The target is a bacterial macro domain-containing protein.

Target sequence: MIRVVVDDIAFVPADAVVRPATEKLEPTSSALRHLEQVGGPALHTQLKVQQALAVGAAVVTAAGDLPAEFVIHAVIRGEREPVSPSTVRRALTSALQRSVDWQLARVAIPPLGTGAGNLSVEDVAAVMCDALARHMASTSYPMDVQIVVESEEDRQVFEAELRRSVT

Starting minibinder sequence: GAAELRKLLRDTANNTQQVLKRQFQKIASTEEKKQILADKTDKIFGEIKKDLSDAQKVGTRIIQAFDTLPAIWKGLQ

In silico complex, binder last:
Amino acid sequence: MIRVVVDDIAFVPADAVVRPATEKLEPTSSALRHLEQVGGPALHTQLKVQQALAVGAAVVTAAGDLPAEFVIHAVIRGEREPVSPSTVRRALTSALQRSVDWQLARVAIPPLGTGAGNLSVEDVAAVMCDALARHMASTSYPMDVQIVVESEEDRQVFEAELRRSVT
Amino acid sequence: GAAELRKLLRDTANNTQQVLKRQFQKIASTEEKKQILADKTDKIFGEIKKDLSDAQKVGTRIIQAFDTLPAIWKGLQ
């Protein structure tokens, strides 16, 4: 089941929360800095990597003080590969595969790749809803996905794209 | 200081170790598989905790454990 809710992603209970990140696991927007702050030193310590990760990859960590058990870090941007629908699709697909690997039933996901200088909410919603619908149609995990947005306006955009993708 | 960093890294490793063991208790089908995965998790995190002097090194090794353990889990299926 896929739902769209207006909430603060840093306080949504889940088995895992997906966090968009750069190739060095840095936040991709100021709003996502908030998620890292709520997770605290235990989360922050796990984000220190020696080598850049591949754009389109996903890695899992424990969630520190977040109300999720795990964080799935979806790498949507690198120094040589800017955010695009392709990077979002690849990273989300990898993140969903991590939920299969760990059999994570409930996953919370913010818009991946919105914010200044990045993709429009409409473009992100289109690619995310299509990727989620395709994955959920053929795979047992996750069982429940919450797309967690910041506003009613964004919720309506995602709901419209979700209807197009699951019908 | 160095003592404070070492404590933070130990606490992070201990917490992560327990989160992973709880997940395997939930998803493994037999008590034998649960014990194997718990022992592998304890071994990996025991090695991590032998050198808590470098946050970047500890963080990298914890992330690597998140790749290693599901592979072991798949091999038990």

All structures and outcomes are computed rather than measured, with each effect obtained by comparing predicted interfaces.

Round 1 makes the edit K57Q in helix 3. Of the starting design and this variant, neither is predicted to be the better binder. Both lysine and glutamine only graze target Q50, which suggests that the positive charge contributes little here. The starting design remains the incumbent, the best design so far and the base for the next edit.

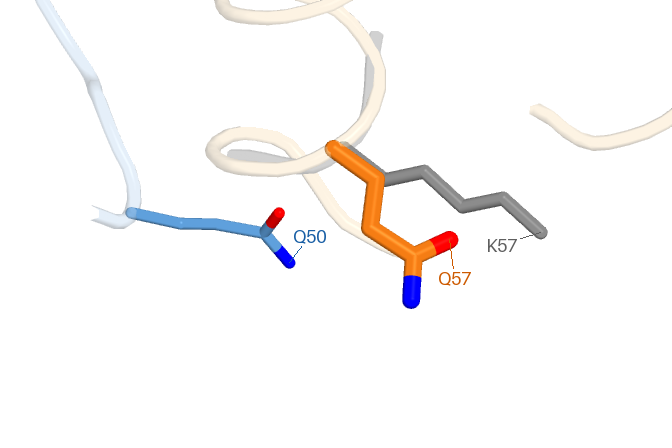
Binder edit K57Q beside target Q50, with the old side chain in gray, the new one in orange and the target residue in blue. The close-ups each come from a single predicted structure, whose polar contacts are dashed; the text goes by what most predictions agree on, which may be fewer bonds.

In round 2, the binder is changed by G59A in helix 3, and predicted binding improves. Glycine makes only glancing contact with target T45, Q46 and K48, whereas alanine rests against Q46 and K48. The added methyl group probably fills a small gap, and it may also steady the helix. G59A is carried forward.

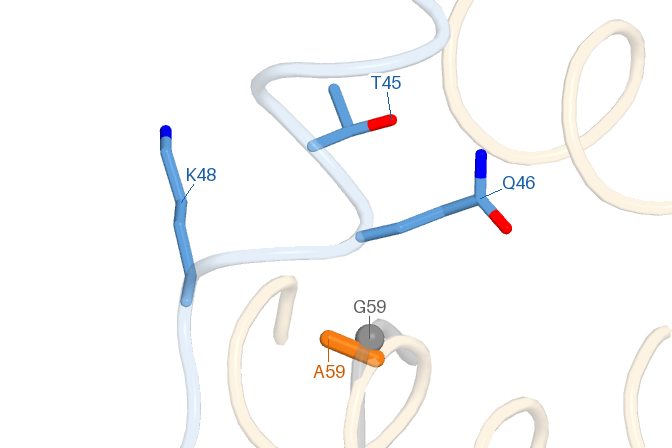
Binder edit G59A with target T45, Q46 and K48.

Round 3 combines Q23I, I27V and F66V, which together sharply reduce predicted binding. In helix 1, I23 still meets target F70 but cannot make glutamine's hydrogen bond to the backbone of target W102, and V27 scarcely reaches target Q103. In helix 3, V66 keeps target V60 and W102 but gives up T61 and F70. Any of these losses could contribute, and the incumbent stays.

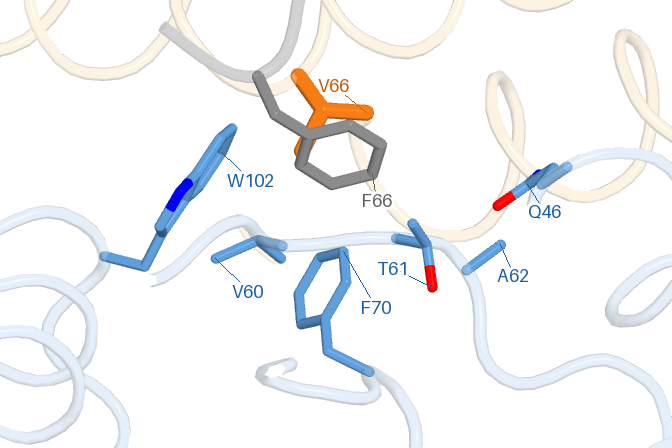
Binder edit F66V with target V60, T61, F70 and W102.

Round 4 introduces L9F, I63T and F66R. Of the incumbent and this variant, the incumbent is by far the better predicted binder. Beforehand, binder L9 contacts target T45, binder I63 contacts target V59 and T61, and binder F66 lies against target V60, T61, F70 and W102. The variant cannot be placed reliably on the target, so its contacts are unknown. Putting polar and charged groups on a largely hydrophobic patch is one plausible cause.

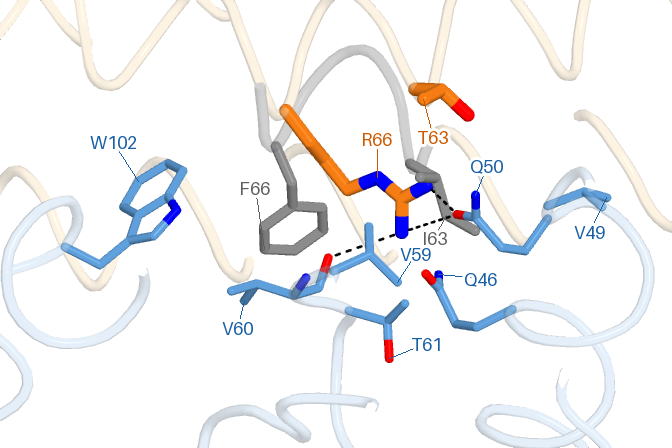
Binder edits F66R and I63T with target V59, V60, T61 and W102.

In round 5, the binder is changed by T16Y in helix 1, and modelled binding is impaired. Threonine contacts target A62, while tyrosine also reaches target Q46 and T61. Contacts shift elsewhere, with some gained and others lost, including that of binder T12 with target Q46. The ring may be too bulky to fit without displacing its neighbors. The edit is dropped.

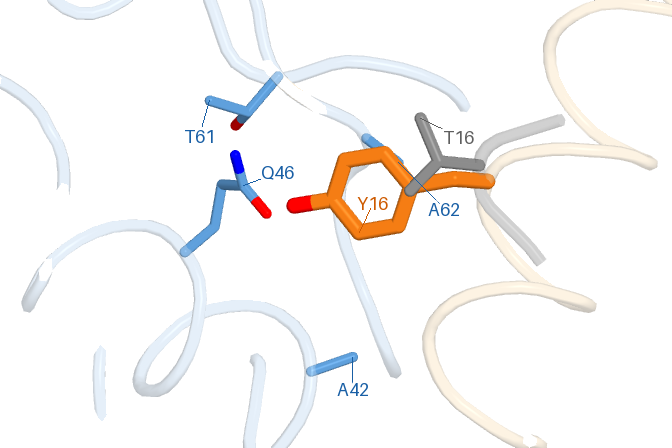
Binder edit T16Y with target A42, Q46, T61 and A62.

Round 6 pairs K26M with Q56I, and the pair reduces predicted binding. Binder K26 forms a salt bridge with target D15, whereas the uncharged methionine finds no lasting partner. At binder position 56, isoleucine keeps glutamine's contact with target Q50 but not with K48. The lost charge pair is a likely cost, although the two edits are not separated. Neither is kept.

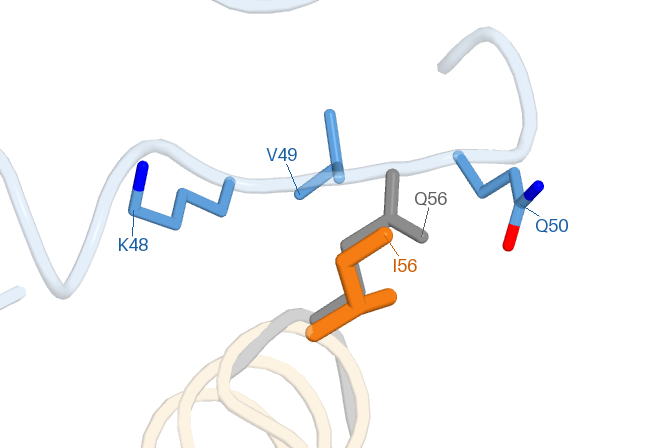
Binder edit Q56I with target K48, V49 and Q50.

Round 7 makes the edit A38S in helix 2. Between incumbent and variant, the prediction favors neither. Position 38 has no consistent contact with the target as alanine or as serine. Binder L9 loses its contact with target T45, apparently at little cost, and the incumbent is unchanged.

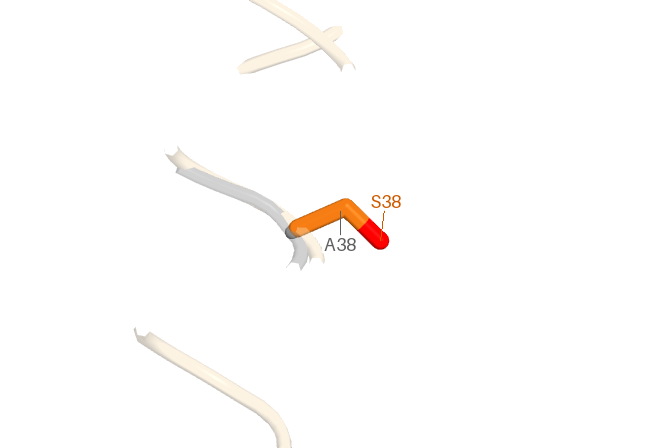
Binder edit A38S, with no target residue near enough to be drawn.

In round 8, the binder is changed by F66P, and weaker predicted binding follows. Proline retains target V60 and W102 and gains a backbone hydrogen bond to W102, but the phenyl ring's contacts with target T61 and F70 disappear. This single edit shows that the position matters in its own right. Both the smaller contact surface and proline's tendency to distort a helix may be responsible. The incumbent keeps F66.

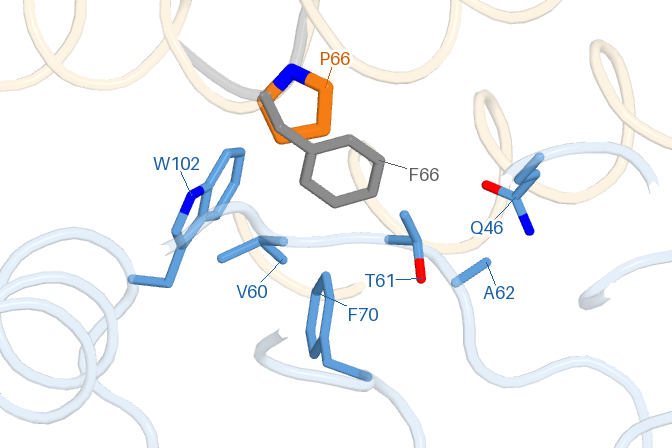
Binder edit F66P with target V60, T61, F70 and W102.

Round 9 applies V19A and L20V in helix 1, which together boost predicted binding. Binder V19 sits against target E69 and F70, whereas A19 only brushes these and target A62. Binder V20 keeps leucine's contact with target W102 but not with F70. Meanwhile, binder Q23 gains a hydrogen bond to the backbone of target Q103 and a contact with target L104. Smaller side chains may let the helix settle closer to that loop, though neither edit can be credited alone. Both enter the incumbent.

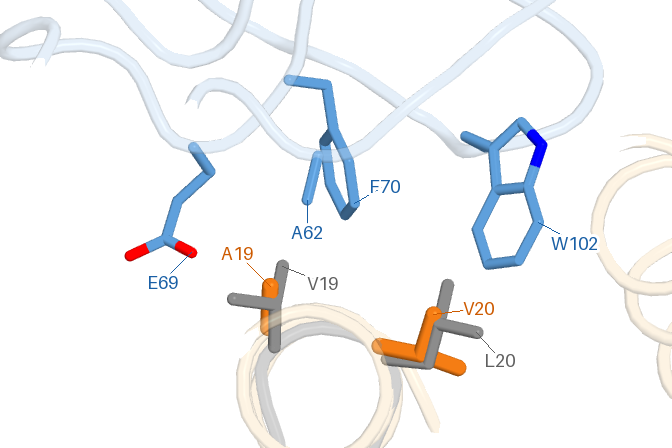
Binder edits V19A and L20V with target A62, E69, F70 and W102.

Round 10 introduces L8H, F24Y and F66W. Of the two designs, the incumbent is expected to bind much better. Binder position 8 exchanges target P41 for T45, binder Y24 stays on target W102, and binder W66 keeps the same partners as phenylalanine. Elsewhere, alongside some gains, binder T16 loses target A62 and binder Q56 loses target K48 and Q50. Larger rings may shift the helices, but the contacts do not clearly explain so large a decline. The edits are discarded.

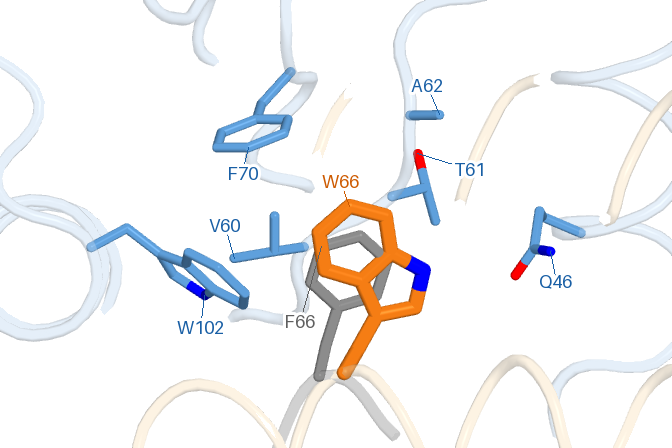
Binder edit F66W with target V60, T61, F70 and W102.

In round 11, the binder is changed by I63L, with no net effect on predicted binding. Isoleucine and leucine both lie against target V59, suggesting that this site accepts either branching pattern in a hydrophobic side chain of this size. The incumbent retains I63.

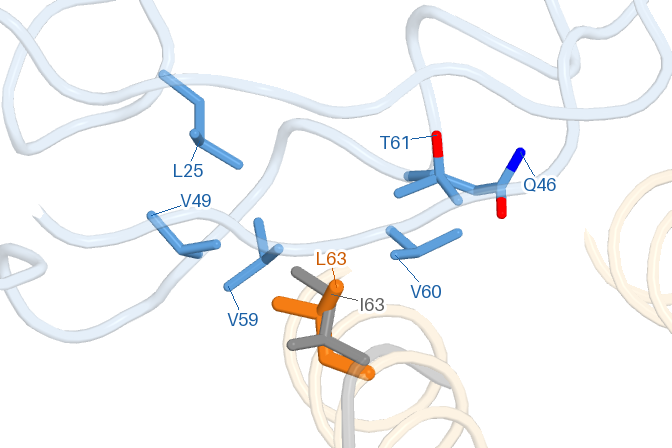
Binder edit I63L with target V49, V59, V60 and T61.

Round 12 tests T12I in helix 1, which does not appreciably alter computed binding. Isoleucine keeps threonine's contacts with target T45 and Q46 and adds A42. Other contacts come and go, with binder Q23 losing target L104, for example, so gains and losses may cancel. The incumbent retains T12.

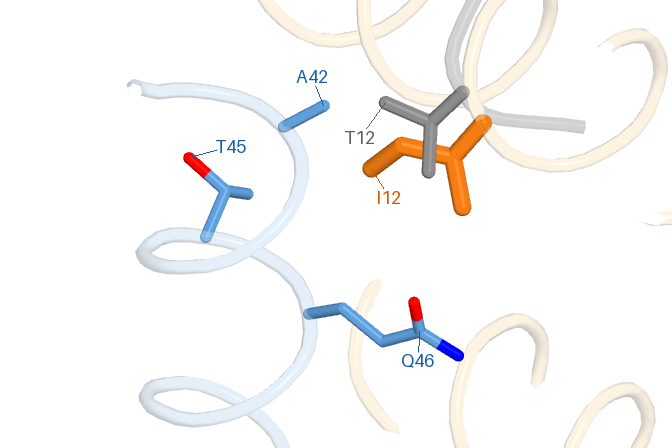
Binder edit T12I with target A42, T45 and Q46.

Round 13 combines A19V, I27N and F66Y. Of the incumbent and this variant, the better predicted binder is the incumbent, by a wide margin. Binder V19 meets target A62, E69 and F70 more fully than alanine, and binder N27 replaces packing against target Q103 with a hydrogen bond to its backbone. Binder Y66 keeps the ring's contacts and adds a hydrogen bond to the backbone of target A62, while binder Q23 loses target L104. The contacts alone do not account for the outcome. Crowding, or the cost of removing water from polar groups, may outweigh the new bonds.

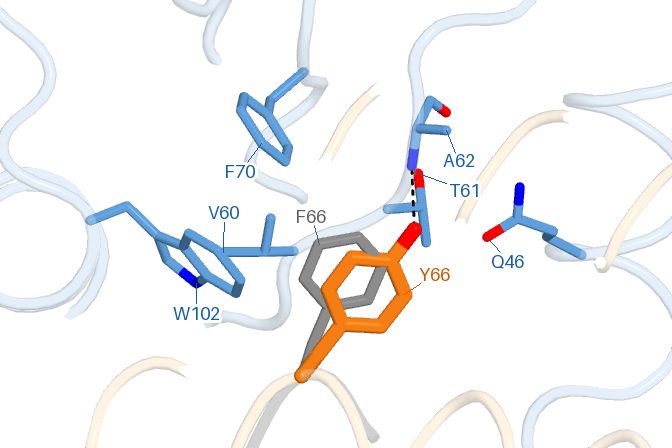
Binder edit F66Y with target V60, T61, A62, F70 and W102.

In round 14, the binder is changed by V20N and L69I, and predicted binding is severely impaired. In the incumbent, binder V20 and L69 both contact target W102, from helices 1 and 3 respectively. The variant's placement is too uncertain to assign new contacts. A polar amide probably suits this aromatic surface poorly, but the reshaped side chain at position 69 may share the blame. The incumbent stands.

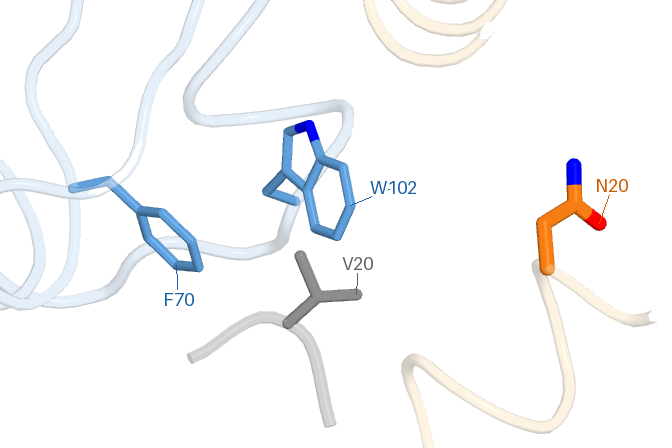
Binder edit V20N near target F70 and W102, with the variant superimposed on the earlier design's pose.

Round 15 pairs R22V with I63V, which together greatly reduce modelled binding. Binder R22 forms a salt bridge with target E69, which the short, neutral valine hardly reaches. Binder V63 loses isoleucine's contact with target V59 and only skims target Q50. A charge pair and a hydrophobic contact thus vanish together, and their separate costs are unknown. Neither edit is kept.

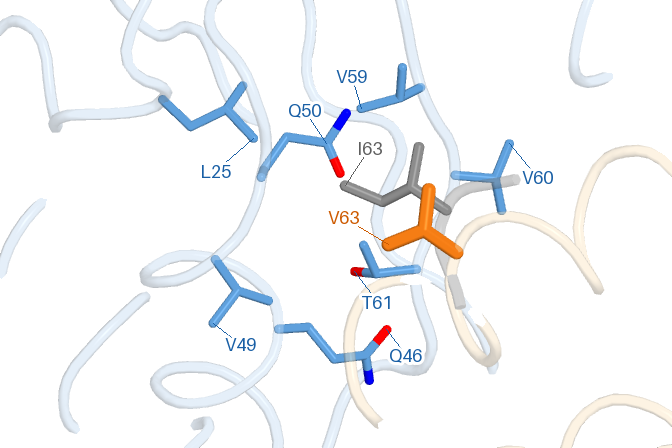
Binder edit I63V with target V49, Q50, V59 and T61.

Round 16 introduces T16A, I63L and P70L. Of the incumbent and this variant, the variant is the better predicted binder. Binder A16 touches target A62 more lightly than threonine, binder position 63 moves from target V59 to V49, and binder L70 contacts target D101 and W102 as proline does. Elsewhere, binder N15 gains a hydrogen bond to the backbone of target G64, binder T12 trades target Q46 for A42, and binder L69 loses target W102. Alanine may allow a closer approach, and replacing proline may regularize helix 3. I63L alone is neutral in round 11, which points to the other edits or to the combination. All three are carried forward.

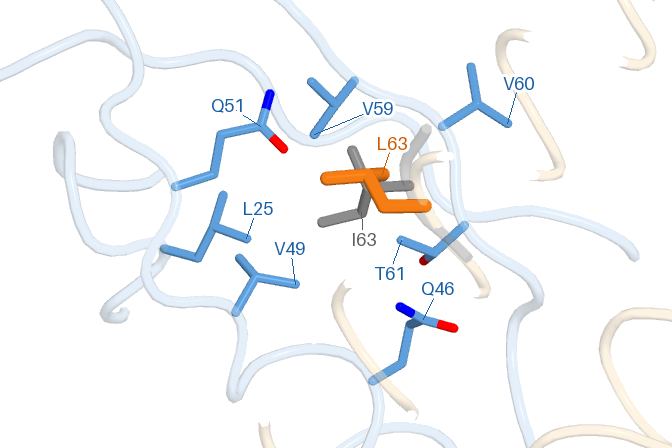
Binder edit I63L with target Q46, V49, Q51 and V59.

The best design overall is the round 16 variant, which carries T16A, V19A, L20V, G59A, I63L and P70L. It is predicted to bind far better than the starting design, and its interface is modelled with confidence.

Final sequence: GAAELRKLLRDTANNAQQAVKRQFQKIASTEEKKQILADKTDKIFGEIKKDLSDAQKVATRILQAFDTLLAIWKGLQ

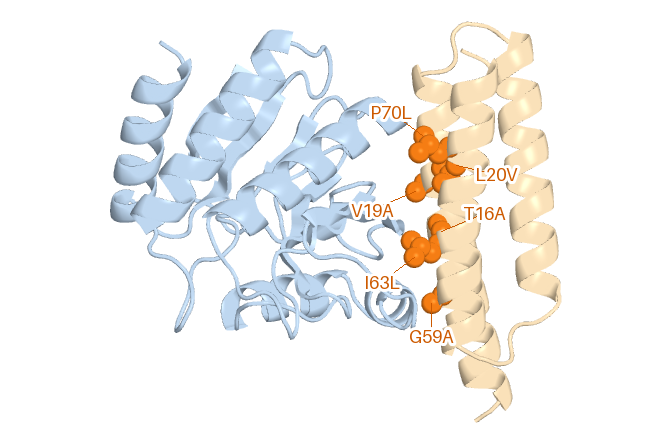
The whole final complex, with the target in pale blue, the binder in pale orange and the side chains that differ from the start as orange spheres.

Against this target, the predictions favor a binder whose helices 1 and 3 cover the largely hydrophobic surface formed by target V59 to A62, F70 and W102. At its center, binder position 66 does best as phenylalanine. Every variant replacing it fares worse, although only proline is tested alone. Around it, the favored binder has alanine at 59, leucine or isoleucine at 63, and F24 and L70 against target W102. Small nonpolar side chains are favored at binder positions 16, 19 and 20, on evidence that comes mostly from combined edits.

Toward the target's loops, the predictions favor keeping the polar partners. Binder R22 and K26 pair with target E69 and D15, and binder Q23 hydrogen bonds to the backbone of target W102 and Q103. In the final model, binder N15 also engages target G64, and binder W73 and K74 engage target D101, though no edit tests these positions. Binder positions 12, 38 and 57 tolerate the substitutions tried. The predictions argue against tyrosine at 16 and proline at 66 and, less directly, against removing the salt bridges, shortening position 63 or placing a polar group at 20. Added contacts alone are a poor guide, since several variants gain them while losing predicted binding.